Substitutions in an antibody Fv against a DUF5615 domain-containing protein

The target, a DUF5615 domain-containing protein from unclassified Bacteroidota, had the sequence: MVPVLTDENLSGPIIQAIQQSEADLDLVRVQDIGLMGADDRRLLEWAAEQDRVLLTHDRETVPHFAYERIRRGEEVIGVVVIDDQVAPGQIVPKILSLIVQKDMDQFNNRVFFLSG

The starting antibody Fv was: VH: QVQLVQSGAEVKKPGSSVKVSCKASGGTFEFYIVGWVRQAPGQGLEWVGSVLTAWGITNYARKFQGRVTITADKSSNIAYMELTSLRFEDTAVYYCARSLNLEGIINLKNFKIFLDVWGQGTTVTVSS VL: QSALTQPPSASGSPGQSVTISCTGTYNDIGAYNLVSWYQQHAGKVPKLMIFEVSKRPSGVPDRFSGSKSGNTASLTVSGLQAEDEADYYCSSNVGLGIRAVFGGGTKLTVL

The two are predicted to dock like this:
Amino acid sequence: MVPVLTDENLSGPIIQAIQQSEADLDLVRVQDIGLMGADDRRLLEWAAEQDRVLLTHDRETVPHFAYERIRRGEEVIGVVVIDDQVAPGQIVPKILSLIVQKDMDQFNNRVFFLSG
Amino acid sequence: QVQLVQSGAEVKKPGSSVKVSCKASGGTFEFYIVGWVRQAPGQGLEWVGSVLTAWGITNYARKFQGRVTITADKSSNIAYMELTSLRFEDTAVYYCARSLNLEGIINLKNFKIFLDVWGQGTTVTVSS
Amino acid sequence: QSALTQPPSASGSPGQSVTISCTGTYNDIGAYNLVSWYQQHAGKVPKLMIFEVSKRPSGVPDRFSGSKSGNTASLTVSGLQAEDEADYYCSSNVGLGIRAVFGGGTKLTVL
């Protein structure tokens, strides 16, 4: 399982369902590390420093800043963009399939767009 | 179905500018890389540049750096290519074409570019 | 900027196979599987025939196939038909970002 960081806007029901399904998952919330309201660039930097895949609902800004990091020669561990219009029961299994089954090197420099 | 419709033919004088429009319909414009490709009479295809519509980032072929500006207006689903300081050798058909991106799994180091939908072309003639 | 090298012409008789080459650098072709092939009939817009080295879009006949060895990509047209007479261009992504280059084109003549 890969360690993850969730941004502040990621749905609470999704986080709860993930944690109920995978109690051993290393999941850190932005809220837990004192970065509420931080710029998405700072979140990506922190995730890279901590070797974490970033989970977000942000389809535009986070992936764009991830691309800008790559352009500067900086690391992106991985980004998973989760469609916020999909019910937790449909999307949580897909999230778990990624973070349980894939190794860290399969996320590196990549954005995964998950939908229903 | 996805379509790209371009603005009409233009006749321009050397030293002037041209702005070609490319209106997309039938798909999700924000997922596109819109590429601009030109073809001078009797010549091959030549890459001019592109825009990733969602982020507004561009890349221009070295030959056109400093003379070309490529933009996208997500609210109208129109991409634009403006070429300035026109020369006689800029006489060509200018195509817009799209590559679908920002779905599934994207490798940020190496975007896929394959132009599966093409506009009809816009003839730009530079003459005195 | 890198240019991809294609033969200027190729020919074959109906029913034969013809292969068109596209040679670039390691960074243009060898390192990645991002070669595309386009067909252009006279006076028409280009049409995507092959992408990602060997994949065919829906509607493209399976007699069009692509491959790559080292820094050379190839388009093979088998069972050659009169309608295959056209110009063929290879293309590849170059470097980081959203940029491509084209080969110089190959005029395919069906004899």

The target site comprised a strand (R110 to F113), a helical face including P63, H64, A66, Y67 and I70, and the loop residues R59, E60 and N109. The heavy-chain CDR-H3 ran along the strand, while CDR-H2 lay against the helix. Numbering is sequential along each chain and follows no antibody convention. All structures were predicted, and every binding outcome was computed from them rather than measured. Each mutant was built on the best design so far, called the incumbent.

Heavy-chain L102P+G104L+I106L was predicted to compromise binding severely. In the starting design, the backbones of these residues had hydrogen-bonded to target R59, F113 and V111, respectively, but the mutant could not be placed reliably. Proline restricts the backbone and glycine frees it, so gaining one and losing the other may have disturbed the strand pairing.

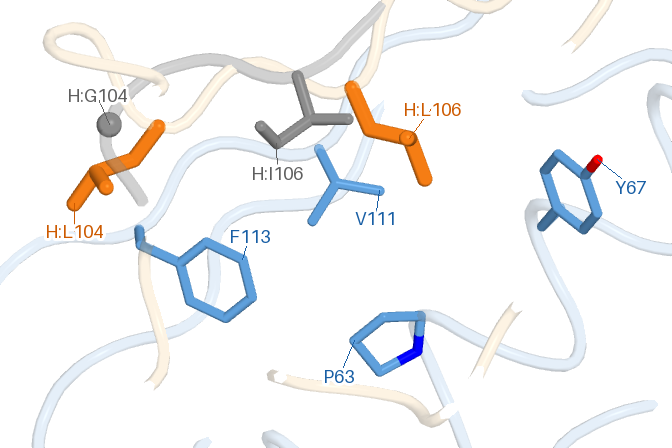
Heavy-chain I106L and G104L are shown with old side chains in gray, new ones in orange, and target P63, Y67, V111 and F113 in blue. Throughout, dashed lines are the polar contacts of just the one model drawn; the description keeps to bonds found in a majority of the models.

Under heavy-chain I105Q+K109Y, the modelled interface became weaker. The tyrosine kept the lysine's contacts with target I70 and N109. The glutamine still touched target F112 but exchanged packing against R110 for a hydrogen bond, which perhaps did not repay the lost nonpolar contact.

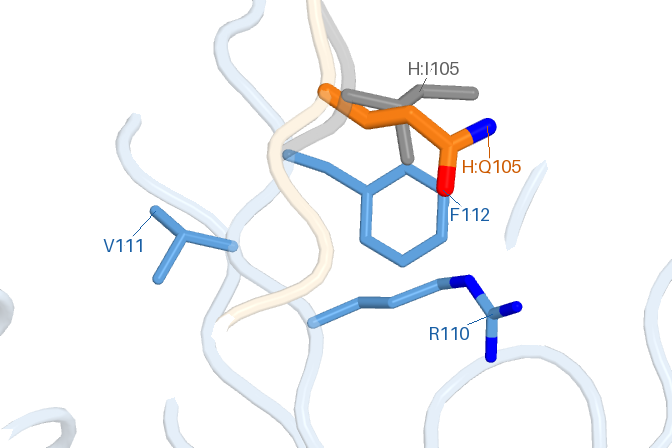
Heavy-chain I105Q is shown beside target R110, V111 and F112.

For predicted binding, heavy-chain L108Q+F111G was highly detrimental, and no dependable complex emerged. The leucine had nestled among target A66, Y67, I70, N109 and V111, with the phenylalanine also against Y67. A polar amide and a missing ring probably left this largely hydrophobic patch poorly covered.

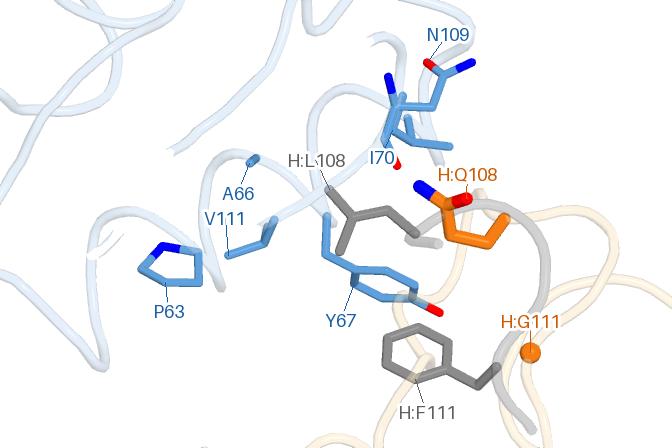
Heavy-chain L108Q+F111G is overlaid on the incumbent's pose near target A66, Y67, I70 and V111.

Between the incumbent and heavy-chain I57V+I105L+F111G, the better predicted binder was by far the incumbent. Heavy-chain I57 and F111 had both touched target Y67, and I105 had rested on target R110 and F112. The mutant's placement was uncertain, but shrinking both partners of Y67 plausibly removed support.

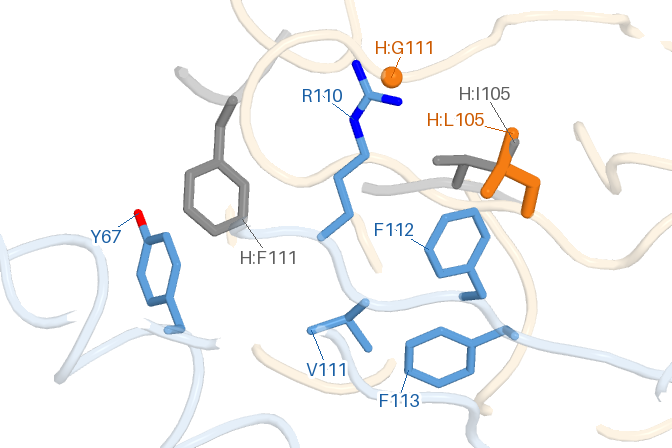
Heavy-chain I105L and F111G appear with target Y67 and R110 to F113.

Binding after heavy-chain F31Y+E103D+L108Y+F111M was computed to be much weaker, with no well-defined arrangement. Heavy-chain F31 had leaned on target R59, while E103 had only grazed target F113. Tyrosine may have been too bulky for the leucine's niche, and methionine offered target Y67 no ring, but these effects could not be separated.

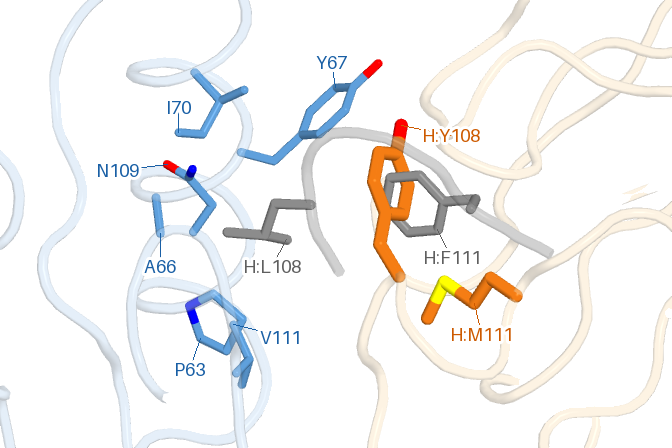
Heavy-chain L108Y and F111M are overlaid on the incumbent's pose near target A66, Y67, I70 and V111.

Heavy-chain G104R+I106L was expected to impair binding greatly. The backbone pairing with target F113 and V111 gave way to an unresolved complex, this time without any added proline. Position 104 may have lacked room for a side chain, or position 106 may have needed the strand-favoring branching of isoleucine.

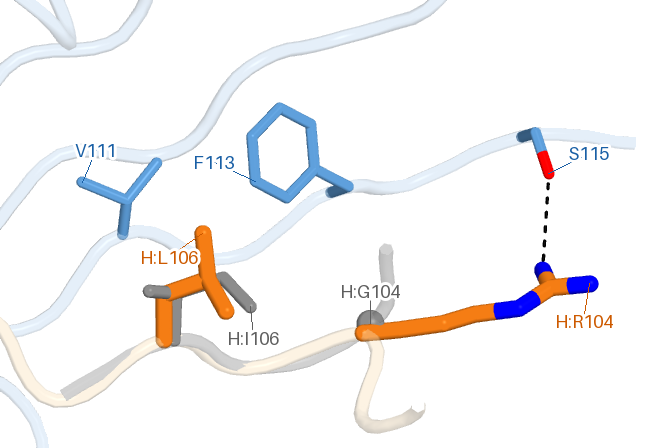
Heavy-chain G104R+I106L is shown with target V111, F113 and S115.

Under heavy-chain F31I+I57E+L102Y+E103R, the predicted interface became far weaker and could not be located with confidence. Heavy-chain F31 and L102 had both engaged target R59. Altering them while adding a positive charge nearby was probably unfavorable, as was replacing the isoleucine against target Y67 with a carboxylate.

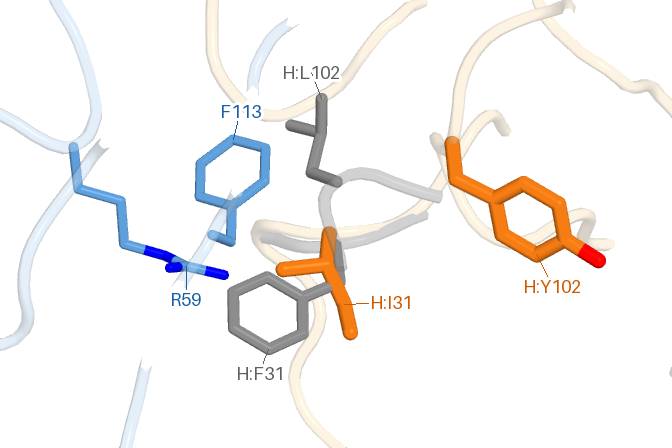
Heavy-chain L102Y and F31I are overlaid on the incumbent's pose beside target R59 and F113.

For computed binding, heavy-chain E30K+I105V+N107D was beneficial, and this mutant became the incumbent. Position 30, previously without a steady contact, formed a salt bridge to target E60, while heavy-chain K74 lost its own. The aspartate turned a glancing contact with target R110 into a salt bridge, and the valine preserved packing on target R110 and F112. Heavy-chain F31 also gained contact with target E60, and W55 a backbone hydrogen bond to target H64. Better charge matching was the likely explanation, although no substitution was tested alone.

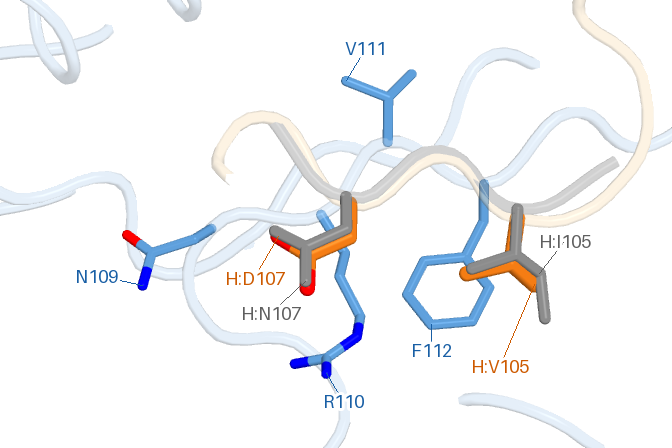
Heavy-chain I105V and N107D appear with target N109 to F112.

Between this incumbent and heavy-chain I57F+G104E+L108P+K109W, the prediction strongly favored the incumbent. The original residues had touched both helix and strand, whereas the mutant found no convincing fit. Proline lacks an amide hydrogen and could have broken the backbone bond between heavy-chain L108 and target N109, besides giving up the leucine's packing.

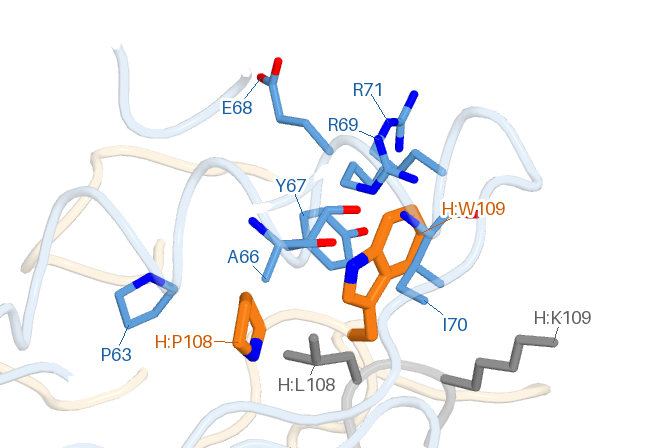
Heavy-chain L108P and K109W are overlaid on the incumbent's pose along target P63 and A66 to R71.

Binding after heavy-chain A54R+W55E+E103Y with light-chain L96F was predicted to be much weaker, leaving no trustworthy structure. Of the replaced residues, only W55 had been extensively engaged, lying against target P63, H64 and F113 and hydrogen-bonding to the backbone of R59. Exchanging its broad indole for a small charged group was the most plausible cause.

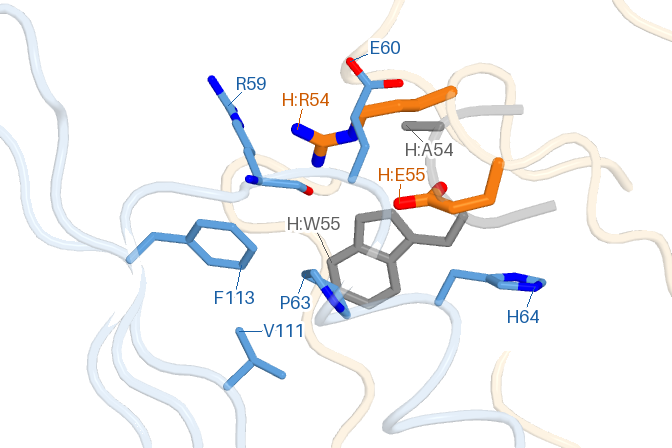
Heavy-chain W55E and A54R are overlaid on the incumbent's pose near target R59, E60, P63, H64 and F113.

Heavy-chain T53S with light-chain I98P was predicted to improve binding, and both substitutions were carried forward. Neither original residue had made a steady target contact, and afterward the proline merely brushed target Y67. The contacts did not explain the gain; a change in loop shape was one possibility.

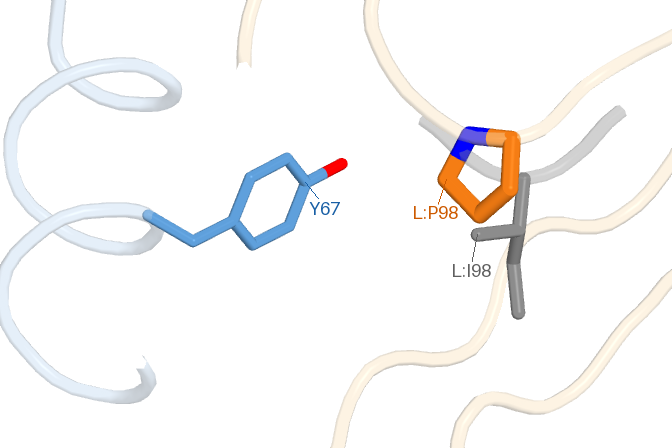
Light-chain I98P is shown beside target Y67.

Under heavy-chain F31E+D107N+L108H+K109L, the computed interface became far weaker and its geometry uncertain. The substitutions removed the charge paired with target R110, replaced a ring beside target R59 and E60 with an acid, and put polar histidine where leucine had joined helix and strand. Any of these could have contributed, as could losing the lysine against target I70 and N109.

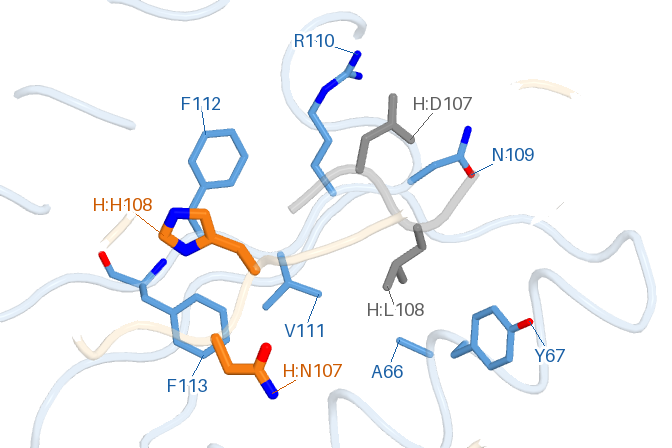
Heavy-chain L108H and D107N are overlaid on the incumbent's pose near target A66, Y67 and N109 to F113.

For predicted binding, heavy-chain F31L+D107G with light-chain G97P was very detrimental, and the complex remained ill defined. Again the ring against target R59 and E60 and the acid paired with R110 were gone. Light-chain G97 had only skimmed target Y67, but exchanges involving glycine and proline may also have reshaped the loops.

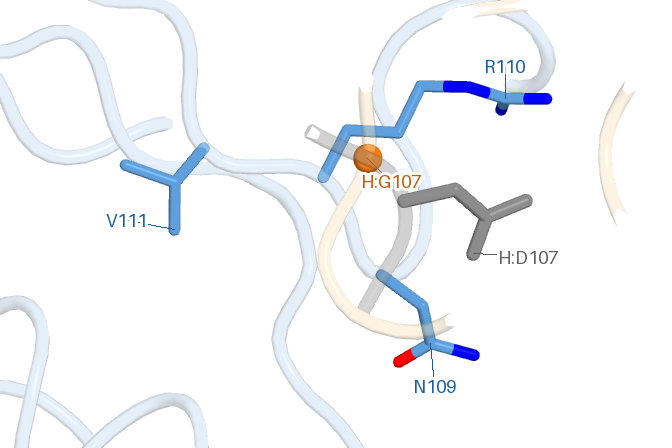
Heavy-chain D107G appears with target N109, R110 and V111.

Between the incumbent and heavy-chain F31Y+V105A+F111H with light-chain G97Y, the incumbent was much the better predicted binder. Heavy-chain residue 31 shifted from target R59 and E60 to F113, and the alanine kept target F112 but lost R110. Heavy-chain K30 lost its salt bridge and approached the like-charged target R59, while W55 lost its hydrogen bond to target H64. The histidine still met target Y67, and the light-chain tyrosine gained packing and a hydrogen bond with target R71, apparently too little to compensate.

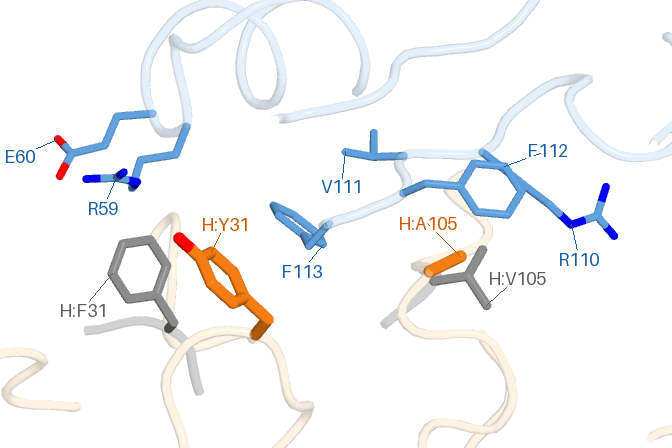
Heavy-chain V105A and F31Y are shown with target R59, E60 and R110 to F113.

Binding after heavy-chain L52F+D107E+K109R with light-chain L96I was computed to be stronger, making this mutant the incumbent. The glutamate retained the packing and salt bridge with target R110, and the arginine kept target I70 while releasing N109. Heavy-chain position 52 still made no steady contact, and light-chain 96 remained peripheral. Elsewhere, heavy-chain E103 gained a salt bridge to target R59, and F31 traded target E60 for F113, suggesting that the benefit came indirectly through a resettled interface.

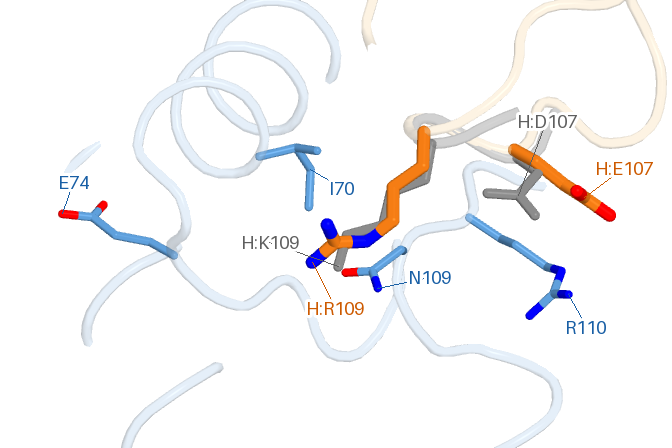
Heavy-chain D107E and K109R appear with target I70, E74, N109 and R110.

Heavy-chain K30R+A54V was expected to compromise binding and was not retained. The arginine kept the salt bridge to target E60 but also came close to R59, probably incurring repulsion. The valine, like the alanine before it, made only marginal contact with this loop.

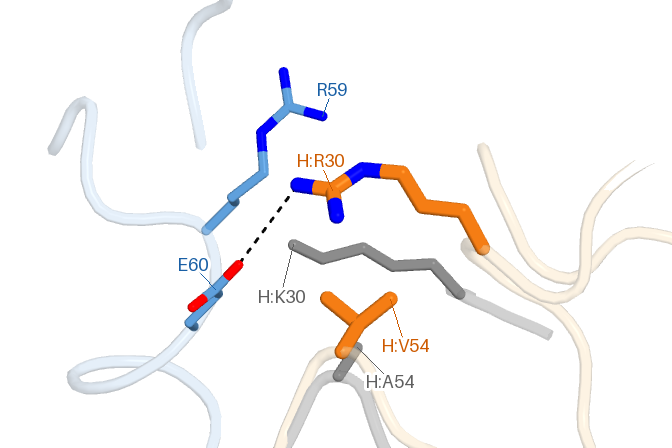
Heavy-chain K30R+A54V is shown beside target R59 and E60.

The best design therefore carried heavy-chain E30K+L52F+T53S+I105V+N107E+K109R and light-chain L96I+I98P. It had a confidently modelled interface and was predicted to bind far better than the starting Fv.

Its sequence was: VH: QVQLVQSGAEVKKPGSSVKVSCKASGGTFKFYIVGWVRQAPGQGLEWVGSVFSAWGITNYARKFQGRVTITADKSSNIAYMELTSLRFEDTAVYYCARSLNLEGVIELRNFKIFLDVWGQGTTVTVSS VL: QSALTQPPSASGSPGQSVTISCTGTYNDIGAYNLVSWYQQHAGKVPKLMIFEVSKRPSGVPDRFSGSKSGNTASLTVSGLQAEDEADYYCSSNVGIGPRAVFGGGTKLTVL

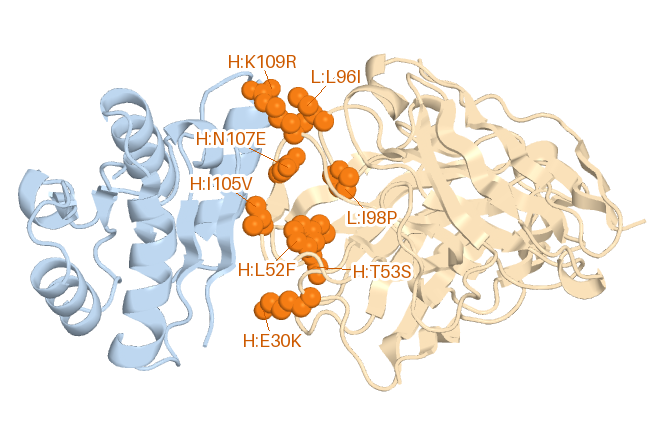
The whole final complex is shown with the target in pale blue, the binder in pale orange, and side chains that differ from the start as orange spheres.

The predictions favored a heavy-chain CDR-H3 whose backbone paired with the target through G104, I106 and L108, with valine at 105 against target R110 and F112. Hydrophobic coverage came from heavy-chain L108 and W55 between helix and strand, I57 and F111 on target Y67, and F31 on target R59 and F113. Around this core, the favored heavy-chain residues were lysine at 30 for target E60, glutamate at 103 for target R59, an acid at 107 for target R110, and a long basic side chain at 109 along target I70.

The predictions disfavored mutants that replaced heavy-chain G104, I106 or L108, altered the aromatics at 31, 55 or 111, or brought positive charge near target R59. Because substitutions always came in groups, these preferences remained inferences about the individual positions.